Q: What surface of the bacterial transcriptional regulator MhqR does this 64-residue minibinder cover?

The target sequence: MNNEKLDLATKLWLVLYKAERALERRALGSIESLGITGTDFAILEVLLHKGPLPINTIGRKILLTSGSITTAVDRLEARGLVSRSFDAADRRIRLVALTKDGVRAASTSFKEHQRHLHQSMEVLSEREQIQLIALLKKLGKGVESNEEE

The starting binder: MEVDELLQQLNKEQNEKSEFDDDYDKLIEKYEKALKMAEGMDEDKKEVTIEYINSKISYLRLLQ

Backbone model:
């Protein structure tokens, strides 16, 4: 294997990782100005866009430990933004779902996040953003799927 | 079928797709039909159900 190809792949991963972290730091600042934690927003966003989920599934999607996800869900439930119920098919499974107030909070928070992301992404032209989306989708699909051949 | 039951089925269908899928046309079409059905719901549930469905449609369009 050519060392230039190994170095290029490593550089790509490092730059991608650093870019994502830079965007995350700015996003957390904006989200906290809305009076919610980054964790609260992540849970609300996942439930808004993926619907009701088991608590451990939410934790895996947003990369929190089981203890940390339970504490955050308890906080959101106390604020009336989520509720717990049992899965109709398996009553041992607790689902977390947005309440009516939760849908509104999640929608409002996501709209503010979108506005902030637009501002952060302006360092790239619209053409550059479209090209980057295509490249990232190609990368993500290729890495994720082994079933294509 | 009730709107809530349809939304549960559509949510499961969406969650079975790959995180990087970008072909949501049929699913969006089903949510648009659910939106029309929601117009006939009880007034106490109608507004939030419509808001939820519109959020789902907007999100799926973003992913395409």
């Amino acid at each position: 294997m050519n060392n230039e190809k190994l170095d290029l792949a490593t550089k790509l991963w490092l730059v991608l990782y650093k870019a994502e972290r830079a965007l995350e730091r700015r996003a957390l600042g904006s989200i906290e100005s809305l009076g919610i934690t980054g964790t609260d927003f992540a849970i609300l966003e996942v439930l808004l866009h993926k619907g009701p989920l088991p608590i451990n599934t939410i934790g895996r999607k947003i990369l929190l430990t089981s203890g940390s996800i339970t504490t955050a869900v308890d906080r959101l439930e106390a604020r009336g933004l989520v509720s717990r119920s049992f899965d109709a098919a398996d009553r041992r499974i607790r689902l977390v779902a947005l309440t009516k107030d939760g849908v509104r909070a999640a929608s409002t928070s996501f709209k503010e996040h979108q506005r902030h992301l637009h501002q952060s992404m302006e360092v790239l032209s619209e053409r550059e953003q479209i090209q980057l989306i295509a490249l990232l989708k190609k990368l993500g699909k290729g890495v994720e799927s082994n079933e294509e051949e | 079928m009730e709107v809530d039951e349809l939304l549960q089925q559509l949510n499961k269908e969406q969650n079975e797709k790959s995180e990087f899928d970008d072909d949501y046309d049929k699913l969006i079409e089903k949510y648009e039909k659910a939106l029309k059905m929601a117009e006939g719901m009880d007034e106490d549930k109608k507004e939030v159900t419509i808001e939820y469905i519109n959020s789902k449609i907007s999100y799926l369009r973003l992913l395409q």

A: It covers a largely helical, lysine-rich surface. The binder's first helix lies by target His49 to Gly51, the following loop reaches target Lys137 to Glu144, and the third helix crosses target Leu48, His49 and Lys100 to Arg104. Every structure and binding outcome here is computed, and none comes from measurement.

Q: Each step changes the template, meaning the best binder so far. Is it correct to say that Glu47→Arg/Val48→Pro/Tyr59→Glu outperforms the starting design?

A: No, it is predicted to underperform. In the template, Glu47 forms a salt bridge with target Arg104, Val48 rests against target Lys100 and Val103, and Tyr59 against target His49. The variant cannot be placed reliably. Charge repulsion, a proline in a helix and a lost aromatic ring could each contribute.

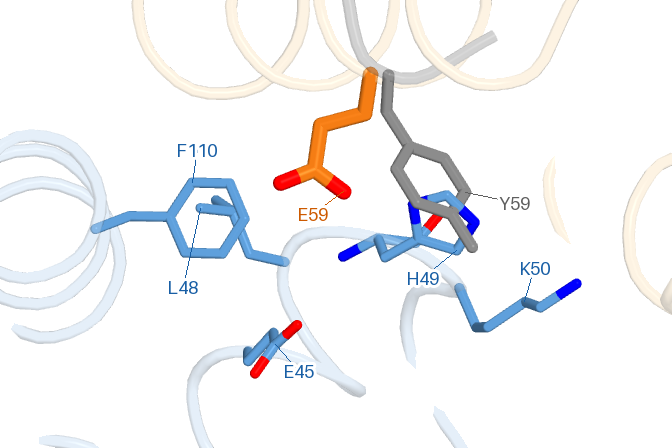
Tyr59→Glu near target Leu48, His49 and Lys50, with the old side chain gray, the new one orange and target residues blue. These views use one predicted model apiece and draw its polar contacts as dashes; a bond that most other predictions lack is treated as absent in the text.

Q: Would Phe20→Asn leave the binder binding any differently?

A: Essentially no differently, by prediction. In the binder's loop, Phe20 lies against target Gly140 and Lys141. Asn touches target Lys141 and hydrogen-bonds to target Glu144, while binder Glu19 loses its salt bridge to target Lys50. Gains and losses may cancel.

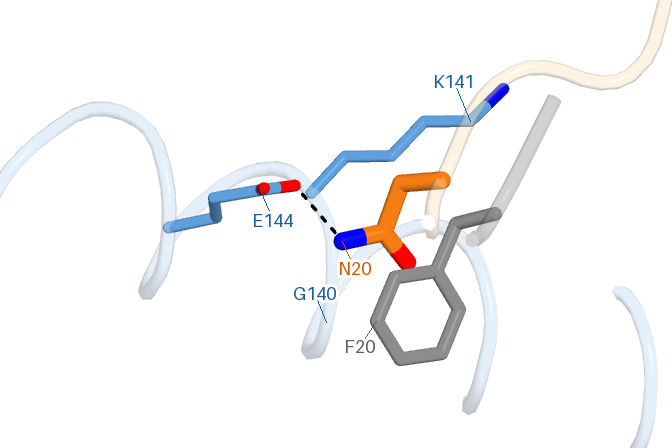
Phe20→Asn beside target Gly140, Lys141 and Glu144.

Q: Does Asp22→Glu/Leu62→Val show enhanced affinity?

A: No, predicted affinity is comparable. The binder's loop residue Asp22 pairs with target Lys137 and Lys141; Glu touches both but pairs only with Lys141. Binder Leu62 merely grazes target Gln114, so Val has little to lose.

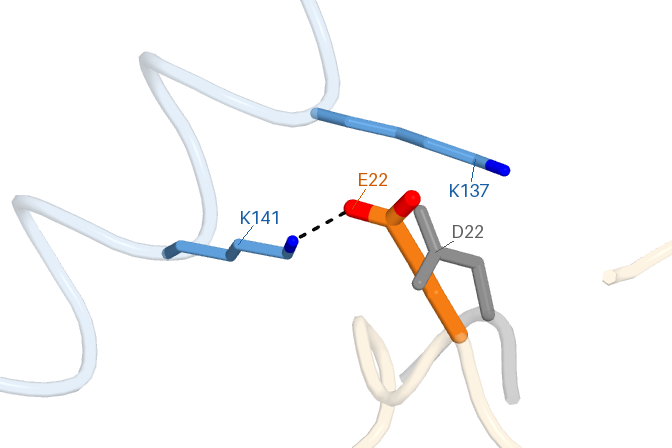
Asp22→Glu beside target Lys137 and Lys141.

Q: Would Asn11→Asp be worth keeping?

A: Yes, predicted binding improves, and this becomes the template. On the binder's first helix, Asn11 hydrogen-bonds to the backbone of target Lys50 and Gly51, whereas Asp only brushes them and target Pro52. The contacts don't explain the gain, though negative charge may suit the nearby lysine.

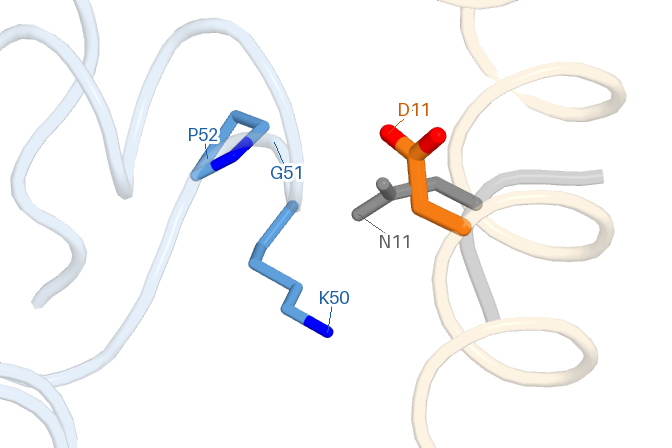
Asn11→Asp beside target Lys50, Gly51 and Pro52.

Q: How would you describe the impact of Glu16→Gly/Glu51→Leu/Ser55→Asn?

A: Positive in the prediction, so all three carry forward. On the binder's third helix, Leu51 keeps glutamate's contact with target Val103 and adds target Arg104, plausibly suiting their nonpolar carbons. Binder Asn55 keeps serine's contact with target Leu48 and adds a hydrogen bond to target Ser107. Binder position 16 has no lasting contact either way. No single change can be credited.

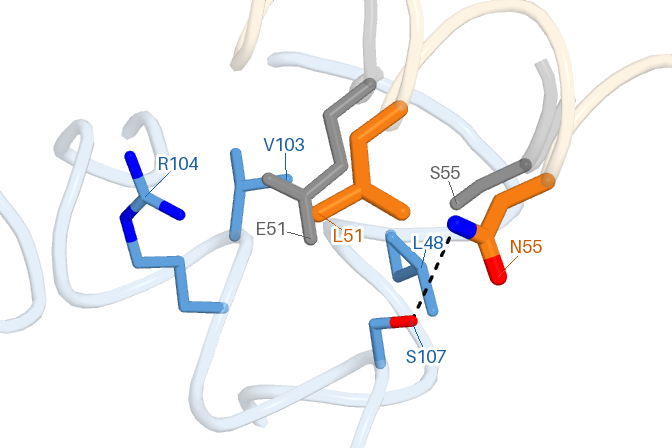
Glu51→Leu/Ser55→Asn among target Leu48, Val103, Arg104 and Ser107.

Q: Is it correct that Phe20→Tyr/Leu51→Gly/Asn55→Tyr outperforms the template?

A: No, it is predicted to do far worse. Binder Gly51 gives up leucine's contacts with target Val103 and Arg104, and binder Glu47 loses its bridge to that arginine. Binder Tyr55 trades the hydrogen bond to target Ser107 for one to His49, while binder Tyr20 exchanges target Glu144 for Lys137. Glycine may remove packing and loosen the helix, but it is not tested alone.

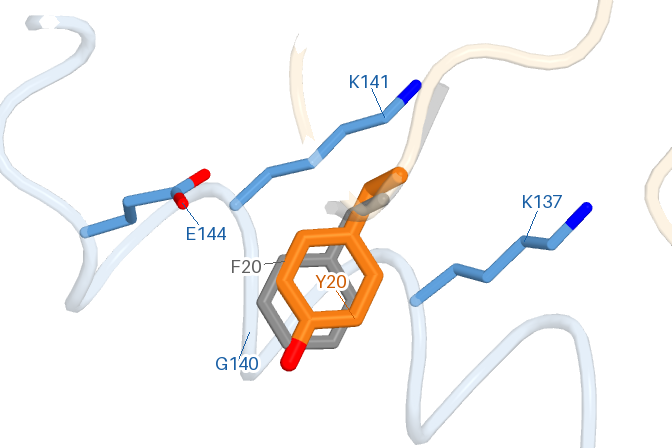
Phe20→Tyr beside target Lys137, Gly140, Lys141 and Glu144.

Q: Would Asp25→Ser make the binder bind any differently?

A: Essentially not, in the model. Neither side chain at this site on the binder's second helix holds on to the target. Binder Asp44 gains a backbone hydrogen bond to target Lys100, without evident benefit.

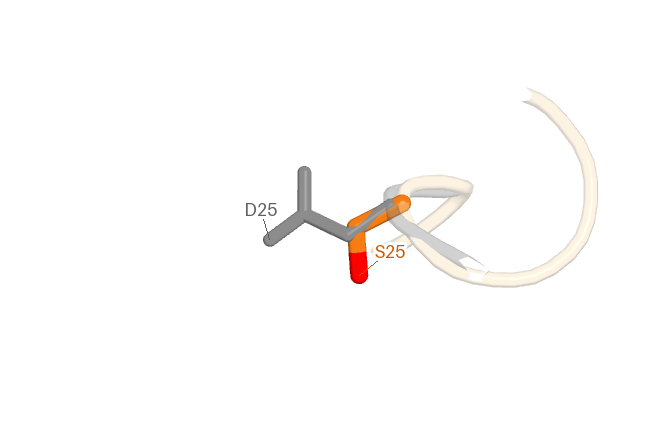
Asp25→Ser, with no target residue close enough to draw.

Q: Does Gln8→Phe/Asn55→Glu show enhanced affinity?

A: Yes, predicted affinity is enhanced, and both join the template. Binder Gln8 has no stable partner, but Phe reaches target Asp87 and Leu95, extending the first helix's footprint. Binder Glu55 retains the contact with target Leu48 and the hydrogen bond to target Ser107, and fits more closely against that serine. Binder Asp11 also settles against target Gly51, and binder Asp44 bonds to target Lys100. Either change could be responsible.

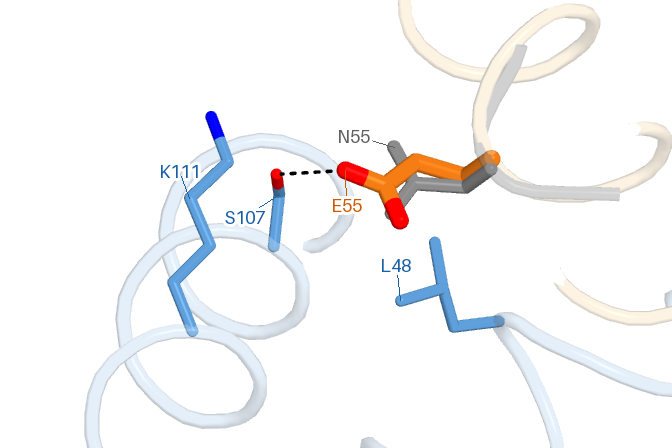
Asn55→Glu beside target Leu48, Ser107 and Lys111.

Q: Would Asp11→Asn/Glu55→Asp be worth keeping?

A: No, predicted binding declines. Binder Asn11 touches target Lys50 as well as Gly51, but gives up the charge. The shorter binder Asp55 still hydrogen-bonds to target Ser107, yet loses its packing there and against target Leu48. The earlier result at position 11 suggests that the reversal contributes.

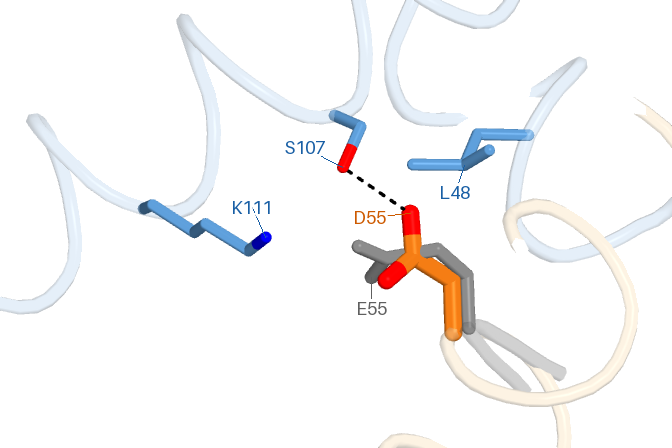
Glu55→Asp beside target Leu48, Ser107 and Lys111.

Q: What is the impact of Phe20→Asn on the current template?

A: Negligible again, by prediction. Binder Asn20 keeps the ring's contacts with target Gly140 and Lys141 and hydrogen-bonds to the Gly140 backbone and target Glu144. Once more, binder Glu19 loses its bridge to target Lys50, perhaps offsetting the new bonds.

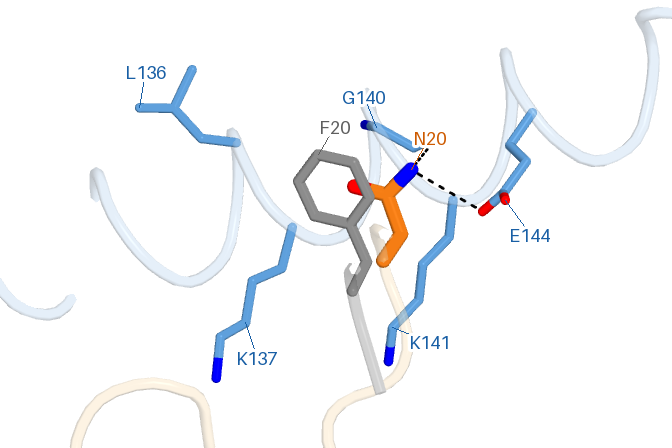
Phe20→Asn among target Lys137, Gly140, Lys141 and Glu144.

Q: Is it correct that Asp11→Trp outperforms the template?

A: No, it underperforms in the prediction. Binder Asp11 touches only target Gly51; Trp adds target Pro52 and Leu53 and hydrogen-bonds to the target backbone at Lys50 and Pro52. Binder Tyr52 also bonds to target Leu47. However, binder Phe8 leaves target Leu95, and binder Asp44 and Lys56 lose their hydrogen bonds to target Lys100 and His49. The bulk may disturb the wider fit, and the charge is gone too.

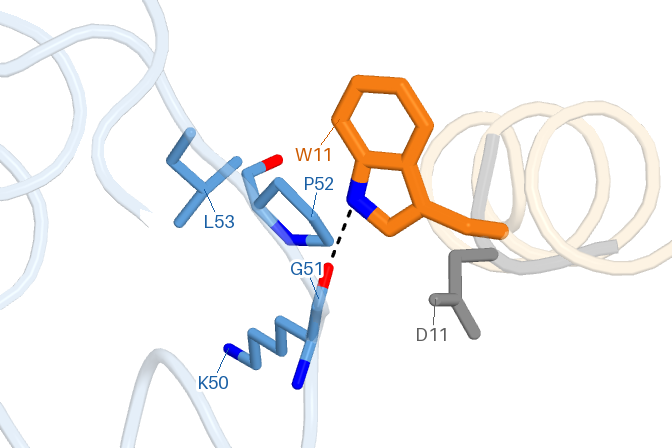
Asp11→Trp beside target Lys50, Gly51, Pro52 and Leu53.

Q: Would Lys45→Asp leave the binder binding any differently?

A: Yes, more strongly by prediction, and it enters the template. Early in the binder's third helix, Lys45 grazes target Lys100, putting like charges together. Asp forms a salt bridge with it instead. The benefit could come from relieving repulsion, adding attraction or both.

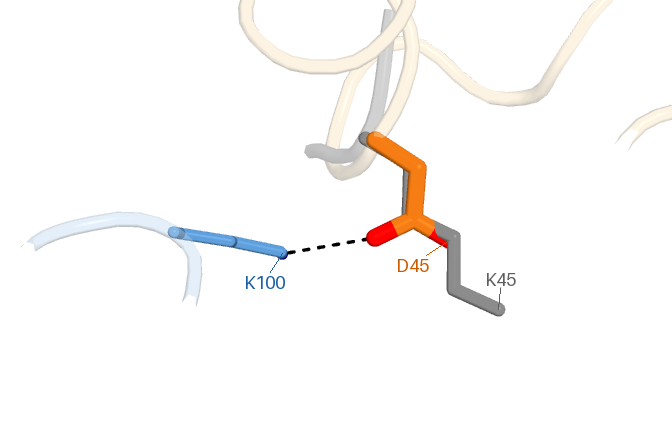
Lys45→Asp beside target Lys100.

Q: Does Tyr52→Trp show enhanced affinity?

A: No, computed affinity is comparable. On the third helix, binder Tyr52 lies against target Leu48 and Val103. Trp adds target Leu98 and a hydrogen bond to the Leu48 backbone. But binder Lys56 lets go of target His49, and binder Gln64 of target Lys137, which may cancel the advantage.

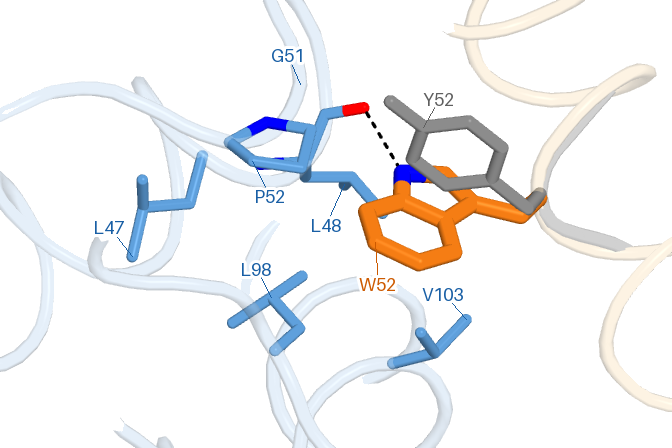
Tyr52→Trp among target Leu48, Leu98 and Val103.

Q: Would Asp11→Gln/Asp44→Asn/Tyr52→Gln be worth keeping?

A: No, modelled binding declines. Binder Gln11 adds target Pro52 to its Gly51 contact, but binder Asn44 loses the backbone bond to target Lys100, and binder Gln52 keeps only target Val103. Binder Lys56 also leaves target His49. Removing two acids and a ring plausibly hurts on a basic surface with a nonpolar patch, though their shares are unknown.

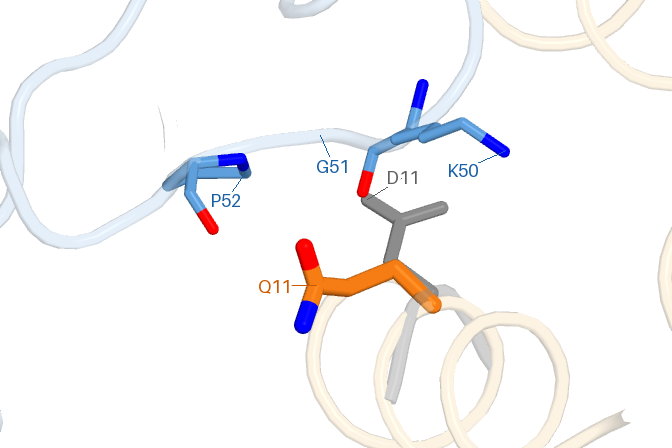
Asp11→Gln beside target Lys50, Gly51 and Pro52.

Q: How would you describe the impact of Asp44→Trp?

A: Strongly negative, according to the prediction. Binder Asp44, in the loop before the third helix, hydrogen-bonds through its backbone to target Lys100. With Trp, no dependable binding arrangement emerges. A large, uncharged ring may fit poorly here or distort the loop.

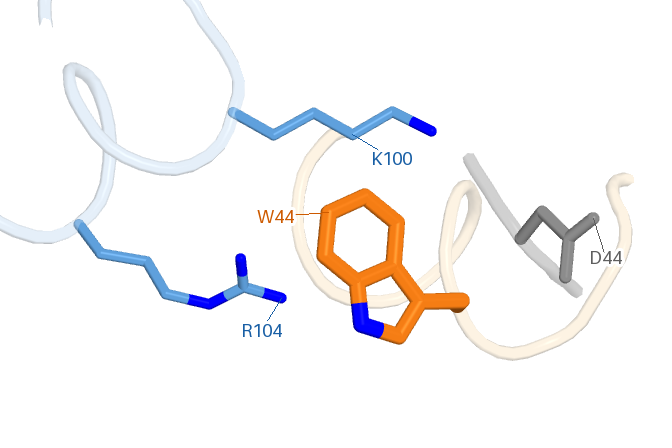
Asp44→Trp near target Lys100 and Arg104.

Q: Is it correct that Tyr52→Met outperforms the template?

A: No, predicted performance is on par. Met keeps target Val103 but loses target Leu48. Binder Leu51 slips off target Arg104, and binder Lys56 loses its hydrogen bond to target His49, while binder Asp11 gains contact with target Lys50. A nonpolar chain apparently serves as well as a ring.

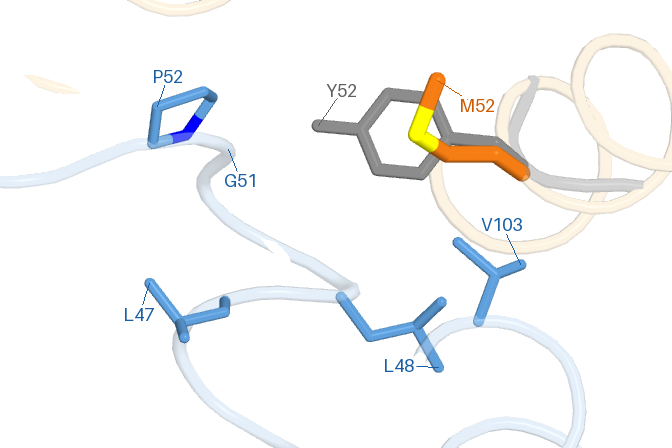
Tyr52→Met near target Leu48 and Val103.

Q: Would Leu63→Val make the binder bind any differently?

A: Essentially no differently, as modelled. At the end of the binder's third helix, both residues hydrogen-bond to target Lys137 through their backbone, so the side chain probably matters little.

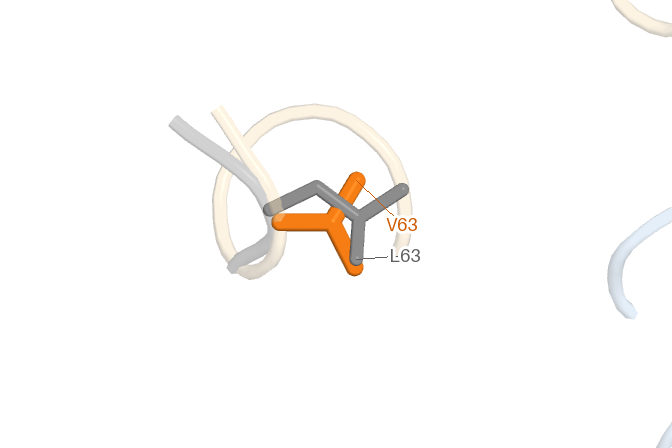
Leu63→Val, with no target residue close enough to draw.

Q: Does Asp44→Glu/Glu55→Asn show enhanced affinity?

A: No, expected affinity is comparable. Binder Glu44 keeps the backbone bond to target Lys100 and adds a salt bridge. Binder Asn55 fits less closely against target Ser107 but retains that hydrogen bond and the contact with target Leu48. The changes may offset each other, or both may be neutral.

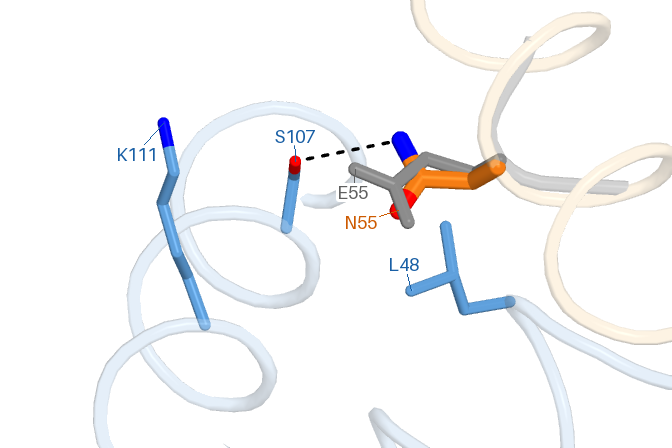
Glu55→Asn beside target Leu48, Ser107 and Lys111.

Q: Would Glu2→Thr/Met37→Arg/Asp45→Glu be worth keeping?

A: Not especially; predicted binding barely changes. Binder positions 2 and 37 make no persistent target contact before or after. Binder Glu45 only skims target Lys100, losing the salt bridge. This hints that having an acid in place of lysine matters more than the bridge itself.

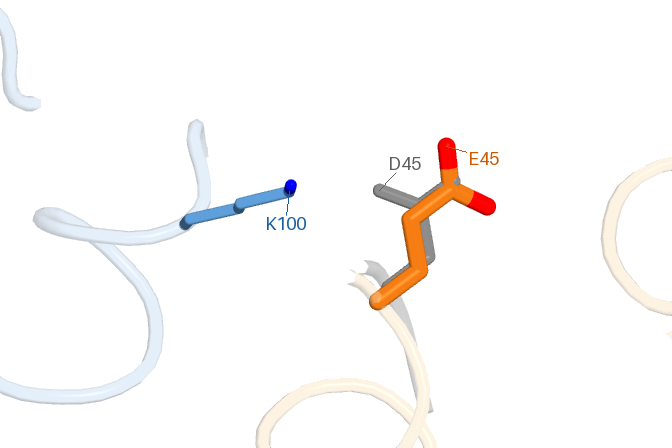
Asp45→Glu beside target Lys100.

Q: Which design is best overall?

A: The template carrying Gln8→Phe/Asn11→Asp/Glu16→Gly/Lys45→Asp/Glu51→Leu/Ser55→Glu. It is predicted to bind far better than the starting design, with a confidently modelled interface.

Its sequence: MEVDELLFQLDKEQNGKSEFDDDYDKLIEKYEKALKMAEGMDEDDKEVTILYINEKISYLRLLQ

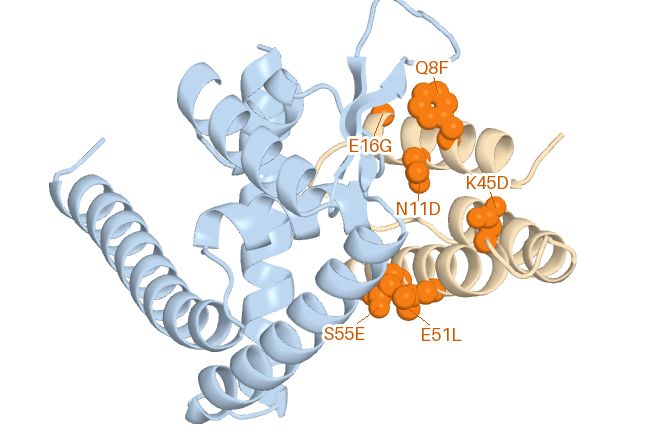
The final complex, with the target pale blue, the binder pale orange and side chains that differ from the start as orange spheres.

Q: What does this target want from a binder?

A: The predictions favor acids facing its basic residues, around a nonpolar core. The clearest single gains come from binder Asp11 near target Lys50 and binder Asp45 by target Lys100. Binder Asp44, Glu47, Glu19 and Asp22 also meet target lysines or arginine.

Along the binder's third helix, the favored designs put Val48, Leu51 and a sizeable hydrophobic residue at 52 over target Val103, with Tyr59 against target His49. They use Glu or Asn at binder position 55 to reach both target Leu48 and Ser107. Binder Phe8 extends the interface to target Leu95, though its benefit is never isolated. Binder positions 20, 25 and 63 tolerate the single changes tried.

The predictions argue against Trp at binder positions 11 and 44, and against Lys at 45. Less certainly, since they come in combinations, they disfavor Arg47, Pro48, Gly51 and Glu59 on the binder. Extra local contacts tend to bring no predicted gain when others are lost elsewhere.